# Nanobody swaps against a bacterial YqcC-like protein

The target was a bacterial YqcC-like domain-containing protein.

Target sequence: MTAENIHQEIREHLLQLEAELQVQKLWSAVAPDPKALESTTPFMYDTLKLHEWLQWVFIPRLRAVIDAKGSLPHQSHVYPLADHEWQQRTDFDKQQLLRLLNRIDATLNGCEMTPASTPDTKH

Starting nanobody, numbered sequentially along its chain: EVQLVESGGGLVQPGGSLRLSCAASGFTFSSYAMSWVRQAPGKGLEWIGVIFPGGRAFYNPSLKSLVTISRDNSKNTLYLQMNSLRAEDTATYYCARVKYDKELILPTDPDIWGQGTTVTVSS

Backbone model:
Amino acid sequence: MTAENIHQEIREHLLQLEAELQVQKLWSAVAPDPKALESTTPFMYDTLKLHEWLQWVFIPRLRAVIDAKGSLPHQSHVYPLADHEWQQRTDFDKQQLLRLLNRIDATLNGCEMTPASTPDTKH
Amino acid sequence: EVQLVESGGGLVQPGGSLRLSCAASGFTFSSYAMSWVRQAPGKGLEWIGVIFPGGRAFYNPSLKSLVTISRDNSKNTLYLQMNSLRAEDTATYYCARVKYDKELILPTDPDIWGQGTTVTVSS
Repeated sequence: MTAENIHQEIREHLLQLEAELQVQKLWSAVAPDPKALESTTPFMYDTLKLHEWLQWVFIPRLRAVIDAKGSLPHQSHVYPLADHEWQQRTDFDKQQLLRLLNRIDATLNGCEMTPASTPDTKH
Repeated sequence: EVQLVESGGGLVQPGGSLRLSCAASGFTFSSYAMSWVRQAPGKGLEWIGVIFPGGRAFYNPSLKSLVTISRDNSKNTLYLQMNSLRAEDTATYYCARVKYDKELILPTDPDIWGQGTTVTVSS
């Protein structure tokens, strides 16, 4: 089952992403201001740092979709965003985080390709 | 009525440059993320990149060095600058308004597409 396999793959990537955010000390016990979480700007980039969005929005909401056996988004561009946002950061080792985000993007971007074409991504 | 109209396509020599335009109407352009997507003859859709309302842009990593996306919110116009064009860049180029997933706070598949403009790179 292609959808079931993609759900399991994303679940494993999210677990690894959470673990790596913890290793890099980007995981906080203190939630953002609830008002910041009401942003409707893509990635909430107007109110949250990228690692805050990953911890408090991306991971828990994507897990909720998977747990409900719902439809995942067809396009995800979190890796380009992280590559740009973290390019000047020297206070943590970003390489494994970037690899995990690239894997998540590749998995999501491949799940809705047409049956008449190869579901190949070039990213 | 929501419309996107691309222009600026045509025949260009290999190594040349071209700027495509996309005129938007019928919606609040400055509030939406916008995307460029291309389709080579007989191939599937290839995402080029996305630009957010504030002008921050993110690209397909394989195309990042060849393209620049910009927008002029005062003119409701989206642009794609392409440089060092190759025969494999021959395609129909579409601008698209990015559909927004309110639950995940992610841009998703485009909800409105332009008609496309054709670029032919030929020696």

Every structure and every effect on binding came from computer prediction, and none was measured.

## Glu103 to Asp and Leu104 to Glu

The variant with Glu103 to Asp and Leu104 to Glu, set against the starting nanobody, was predicted to bind about equally well. In the binder's CDR3 loop, Leu104 had rested against target Arg61, Leu62 and Pro73. Glu104 gave that up but took over position 103's backbone hydrogen bond to Arg61, while binder Ile105 reached Pro73. Perhaps these changes cancelled out. The starting design remained the parent sequence.

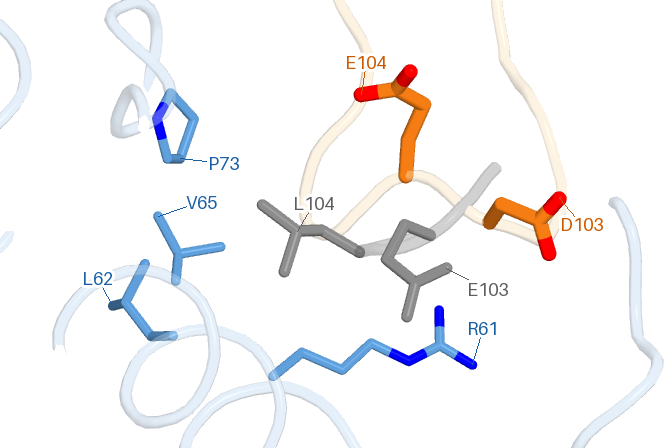
Leu104 to Glu and Glu103 to Asp, with old side chains gray, new ones orange, and target Arg61, Leu62, Val65 and Pro73 blue. Dashes in these pictures mark polar contacts in a single prediction; the text goes by what most predictions agree on, which may be fewer bonds.

## Arg56 to Phe and Phe58 to Tyr

With Arg56 to Phe and Phe58 to Tyr in CDR2, predicted binding appeared greatly enhanced. Position 56 traded a salt bridge with target Glu85 for contact with target Tyr45, Leu81 and His84. Tyr58 kept the old ring's partners, Leu81 and His84, added target Phe43, His77 and Pro80, and hydrogen-bonded to the His77 backbone. Covering this largely nonpolar patch probably paid better than the salt bridge, though I couldn't credit either swap alone. This became the parent sequence.

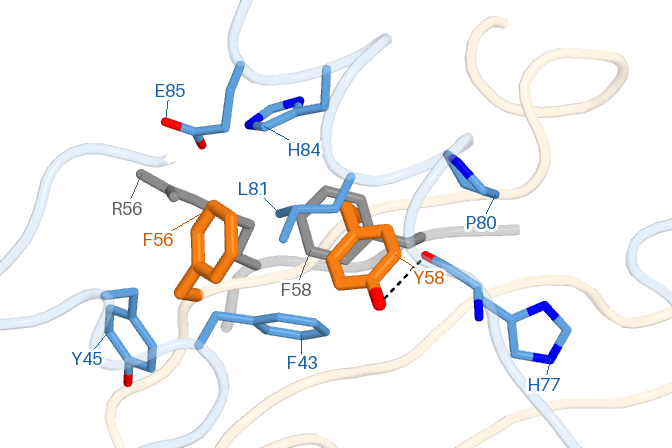
Phe58 to Tyr and Arg56 to Phe, with target Phe43, Tyr45, His77, Leu81, His84 and Glu85.

## Thr108 to Tyr and Asp109 to Gly

After Thr108 to Tyr and Asp109 to Gly, binding was sharply reduced, at least in prediction. Tyr108 lay against target Pro73, as threonine had. But Asp109 had hydrogen-bonded to target His74 and the Gln75 backbone, and glycine only grazed Gln75. Elsewhere in CDR3, Leu104 lost its packing too. Neither swap was kept.

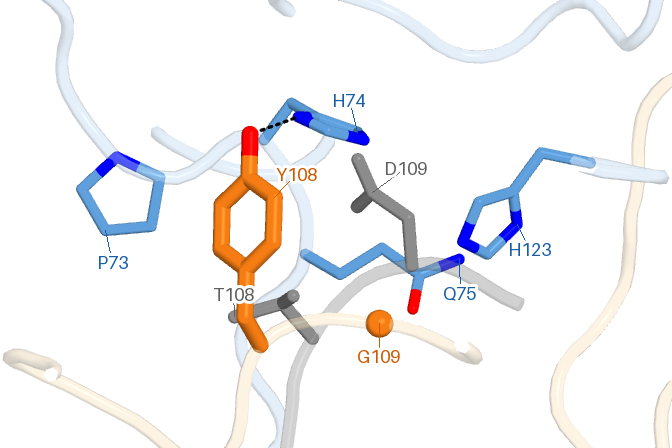
Asp109 to Gly and Thr108 to Tyr, with target Pro73, His74 and Gln75.

## Asp109 to Gly and Pro110 to Ala

The way I read the prediction, Asp109 to Gly with Pro110 to Ala was a large loss for binding. The aspartate's hydrogen bonds vanished again, and Ala110 lost proline's faint contact with target Gln75. Two poor variants now shared Gly109, which suggested that the aspartate anchored CDR3, although it was never swapped alone. The parent sequence stood.

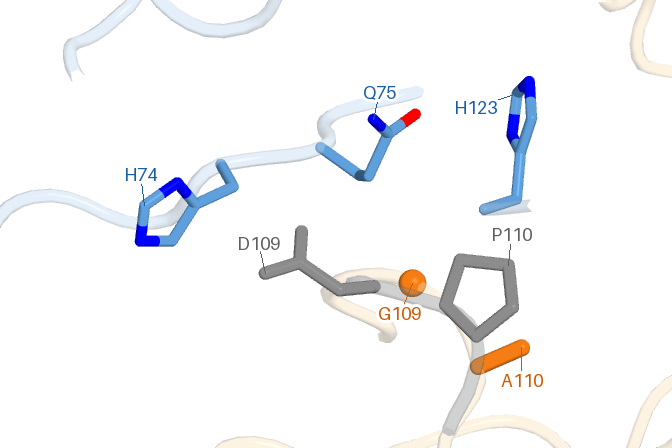
Asp109 to Gly and Pro110 to Ala, with target His74 and Gln75.

## Phe56 to Thr and Tyr100 to Thr

The thing to know about Phe56 to Thr with Tyr100 to Thr is that it greatly weakened the modelled interaction. Phe56 had covered target Tyr45, Leu81 and His84, while Tyr100 in CDR3 had met target Pro42 and hydrogen-bonded to the Thr40 backbone. Threonines may have been too short for those jobs, but this variant couldn't be placed reliably on the target, so its contacts were unknown. It was dropped.

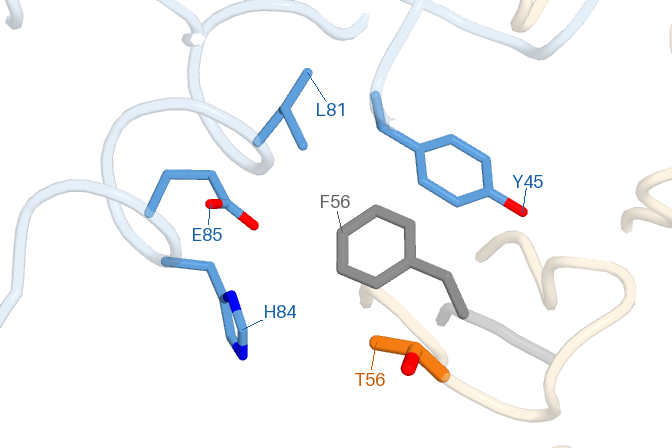
Phe56 to Thr, with target Tyr45, Leu81, His84 and Glu85.

## Tyr58 to Phe and Ile105 to Gly

Tyr58 to Phe with Ile105 to Gly made essentially no difference to predicted binding. Binder Phe58 lost target His77, hydrogen bond included, but kept the ring's other partners. In CDR3, Gly105 gave up packing against target Pro42, Phe43, Met44 and Val57, yet retained the backbone-to-backbone hydrogen bond with Phe43. The ring and that bond may have sufficed. The parent sequence was retained.

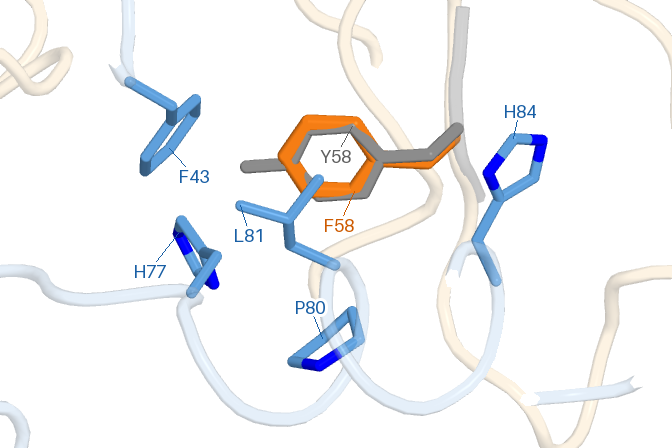
Tyr58 to Phe, with target Phe43, His77, Pro80, Leu81 and His84.

## Tyr58 to Asp

The Tyr58 to Asp variant, set against the parent sequence, was predicted to be a far weaker binder. Aspartate hydrogen-bonded to target His77 and touched Pro80, but lost target Phe43, Leu81 and His84, and the nanobody shifted. I inferred that a small charged group couldn't replace a ring on this greasy surface. Tyr58 stayed.

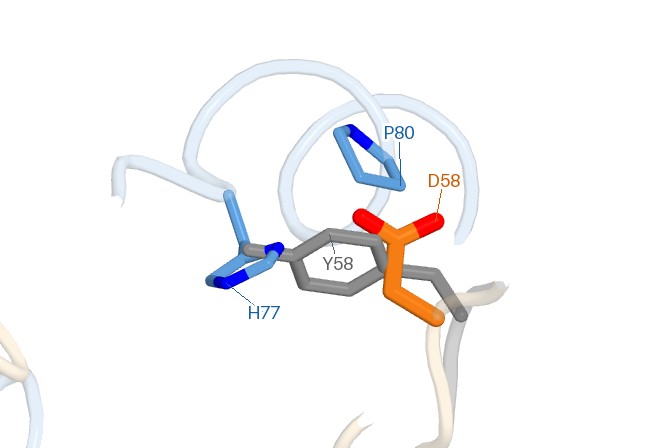
Tyr58 to Asp, with target His77 and Pro80 and the old binder laid onto the new pose.

## Phe56 to Ala and Tyr58 to Val

In the presence of Phe56 to Ala and Tyr58 to Val, computed binding appeared greatly diminished. Ala56 reached only target Tyr45, and Val58 lost target Phe43 and His77. The binder moved, and CDR3 lost hydrogen bonds to target Thr40 and Arg61. Being nonpolar apparently wasn't enough without some bulk. Both swaps were discarded.

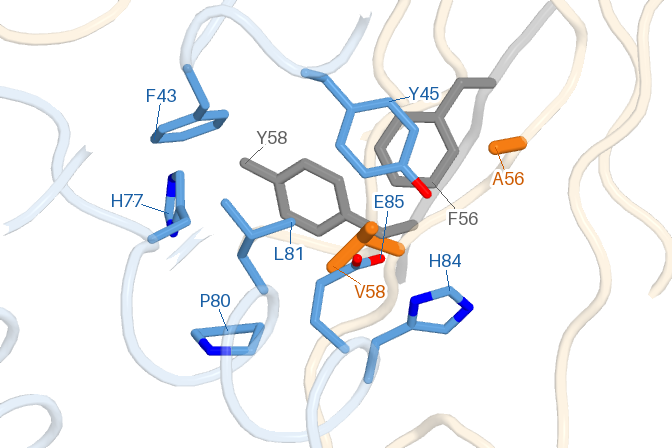
Tyr58 to Val and Phe56 to Ala, with target Phe43, Tyr45, His77, Pro80, Leu81 and His84.

## Ile105 to Gly

After Ile105 to Gly alone, binding fell steeply, as far as prediction could tell. Isoleucine's packing against target Pro42, Phe43, Met44 and Val57 went, and this time so did the backbone bond to Phe43. That bond might explain why glycine had been tolerated alongside Tyr58 to Phe, though the contacts didn't reveal why it survived there. Ile105 stayed.

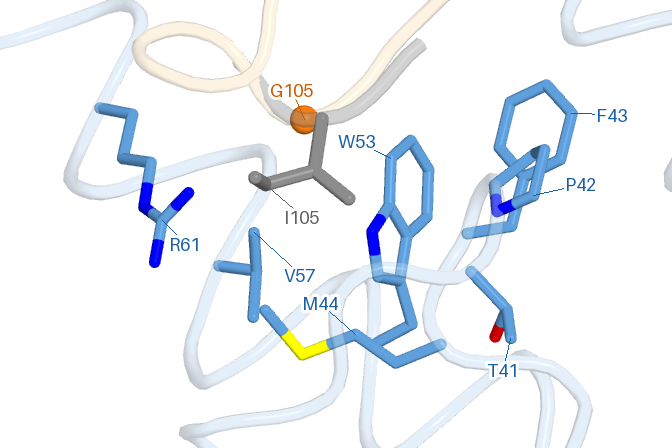
Ile105 to Gly, with target Pro42, Phe43, Met44, Trp53, Val57 and Arg61.

## Gly54 to Trp and Glu103 to Asp

As I saw it, Gly54 to Trp with Glu103 to Asp was a loss for predicted binding. Gly54 in CDR2 had made no lasting contact, whereas tryptophan reached target Thr41, Pro42, Tyr45 and Leu81. But the pose changed, binder Phe52 and Phe56 came off Tyr45, and position 103 lost its backbone bond to target Arg61. The big ring may have displaced its neighbours. Neither swap went forward.

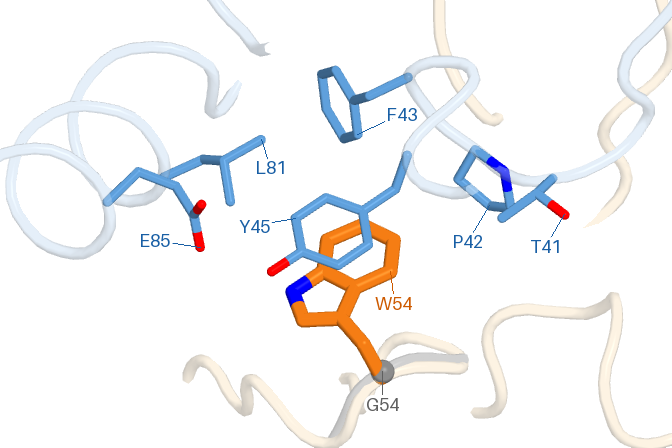
Gly54 to Trp, with target Thr41, Pro42, Tyr45 and Leu81 and the old binder laid onto the new pose.

## Leu104 to Arg

The point about Leu104 to Arg is that it weakened the predicted interaction. Leucine had nestled against target Arg61, Leu62 and Pro73, while arginine only brushed Arg61. The binder shifted, and its Ile105 lost the backbone bond to target Phe43. Since glutamate had been tolerated here in a paired swap, I suspected repulsion from Arg61 more than a strict need for leucine. Leu104 stayed.

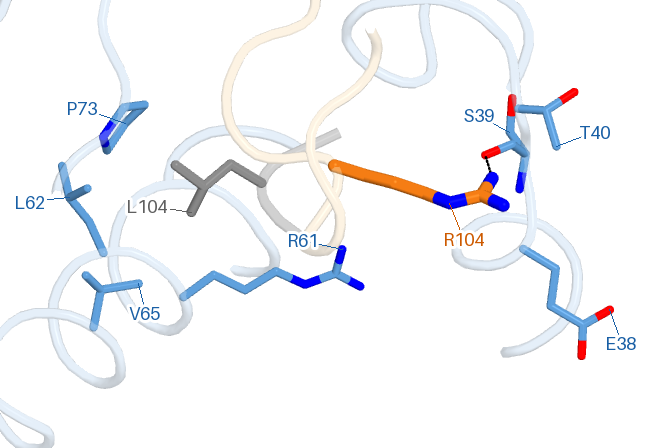
Leu104 to Arg, with target Arg61, Leu62, Val65 and Pro73.

## Phe56 to Arg and Glu103 to Leu

Phe56 to Arg with Glu103 to Leu made modelled binding weaker. Arg56 recovered the salt bridge with target Glu85 and still touched Tyr45, but let go of target Leu81 and His84. Leu103 kept the backbone bond to target Arg61 and lost Val65. Again, the salt bridge seemed a poor substitute for a nonpolar side chain, though either swap could have contributed. The parent sequence stood.

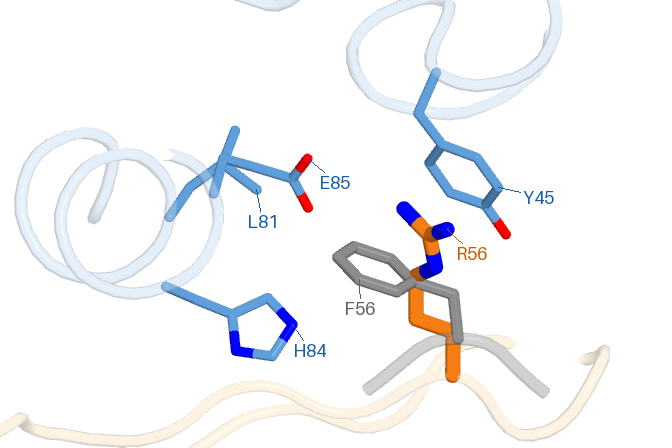
Phe56 to Arg, with target Tyr45, Leu81, His84 and Glu85.

## Tyr59 to Leu and Pro110 to Tyr

The variant with Tyr59 to Leu and Pro110 to Tyr was computed to bind more weakly than the parent sequence. Before and after, both positions only skimmed the target, 59 at Pro80 and 110 around Gln75. However, binder Asp109 lost its packing against target His74 and its bond to the Gln75 backbone. Perhaps the rigid proline had held its neighbour in place. This variant was set aside.

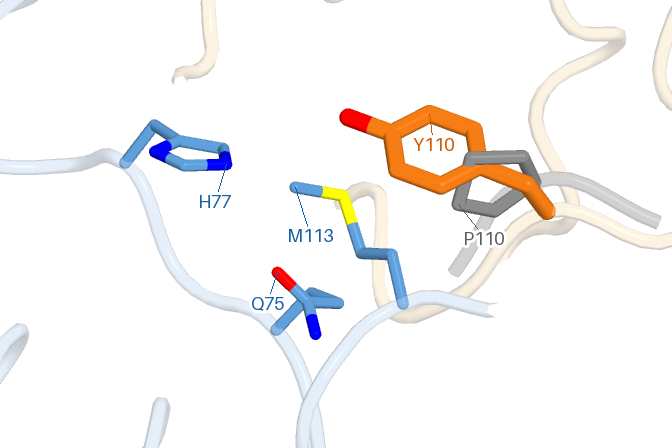
Pro110 to Tyr, with target Gln75, His77 and Met113.

## Phe52 to Leu and Phe56 to Leu

With Phe52 to Leu and Phe56 to Leu present, predicted binding appeared enhanced. Leu52 kept the ring's contacts with target Pro42, Phe43 and Tyr45, while Leu56 held Tyr45 but released target Leu81 and His84. The contacts didn't explain the gain, but evidently neither CDR2 position had to be aromatic. This became the parent sequence.

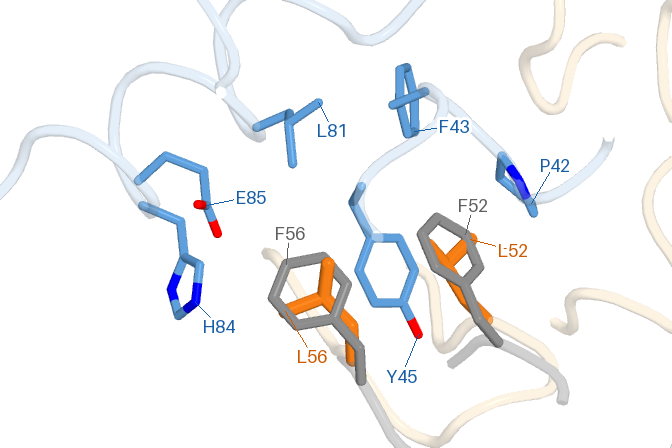
Phe52 to Leu and Phe56 to Leu, with target Pro42, Phe43, Tyr45, Leu81 and His84.

## Glu103 to Val

After Glu103 to Val, binding improved, according to the prediction. Valine kept glutamate's backbone hydrogen bond to target Arg61 and also packed against that residue. Arginine has a nonpolar stalk, which a compact branched side chain may have suited; neither aspartate nor leucine had packed there. The swap joined the parent sequence.

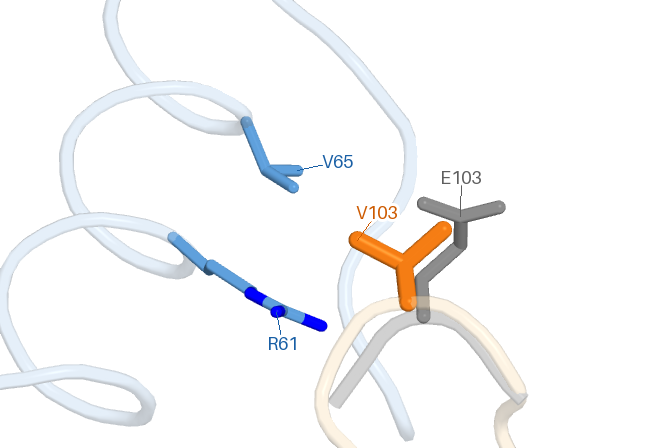
Glu103 to Val, with target Arg61 and Val65.

## Tyr58 to Gly

To my eye, Tyr58 to Gly was a heavy loss for predicted binding. Tyrosine had lain against target Phe43, Pro80, Leu81 and His84, whereas glycine scarcely reached Pro80 and Leu81. Binder Leu56 picked up Leu81, but that apparently couldn't make up for the ring. Tyr58 stayed.

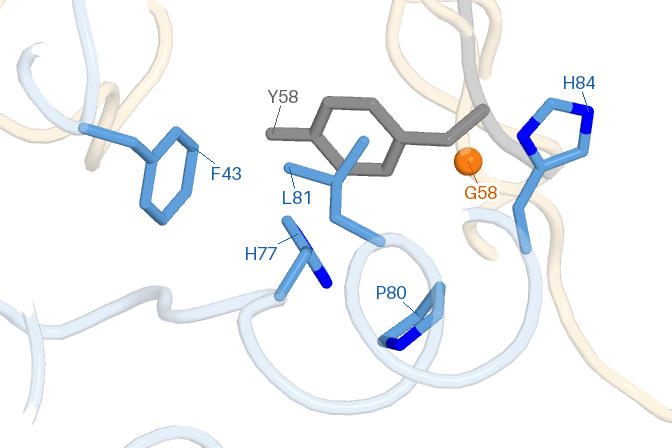
Tyr58 to Gly, with target Phe43, His77, Pro80, Leu81 and His84.

## The resulting design and the target's preferences

The best design carried Phe52 to Leu, Arg56 to Leu, Phe58 to Tyr and Glu103 to Val. Its interface was confidently modelled, and it was predicted to bind far better than the starting nanobody.

Final sequence: EVQLVESGGGLVQPGGSLRLSCAASGFTFSSYAMSWVRQAPGKGLEWIGVILPGGLAYYNPSLKSLVTISRDNSKNTLYLQMNSLRAEDTATYYCARVKYDKVLILPTDPDIWGQGTTVTVSS

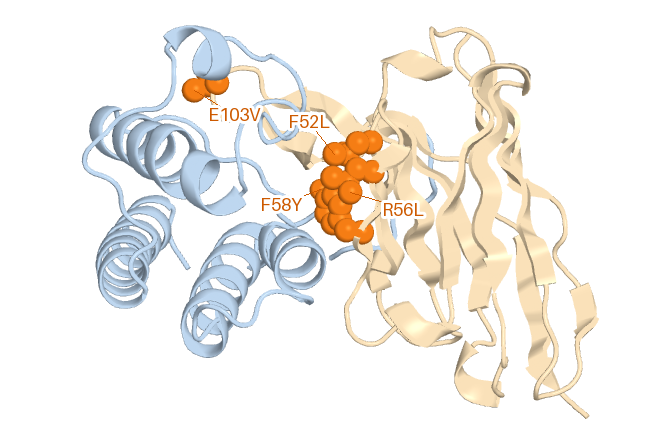
The whole final complex, with the target pale blue, the binder pale orange and side chains that differ from the start as orange spheres.

So what did this target want? In CDR2, the predictions favored an aromatic ring at 58, against target Phe43, Pro80, Leu81 and His84, and leucines at 52 and 56 around target Tyr45. In CDR3, they favored valine at 103 beside target Arg61, and isoleucine at 105 with its backbone bonded to target Phe43. Less directly, paired swaps supported keeping binder Tyr100 by target Pro42, and binder Asp109 bonded to target His74 and Gln75.

The predictions went against small side chains at binder position 58, arginine at 104 and a lone swap to glycine at 105. In paired swaps, they also disfavored tryptophan at 54, arginine or small residues at 56, glycine at 109 and replacing the proline at 110.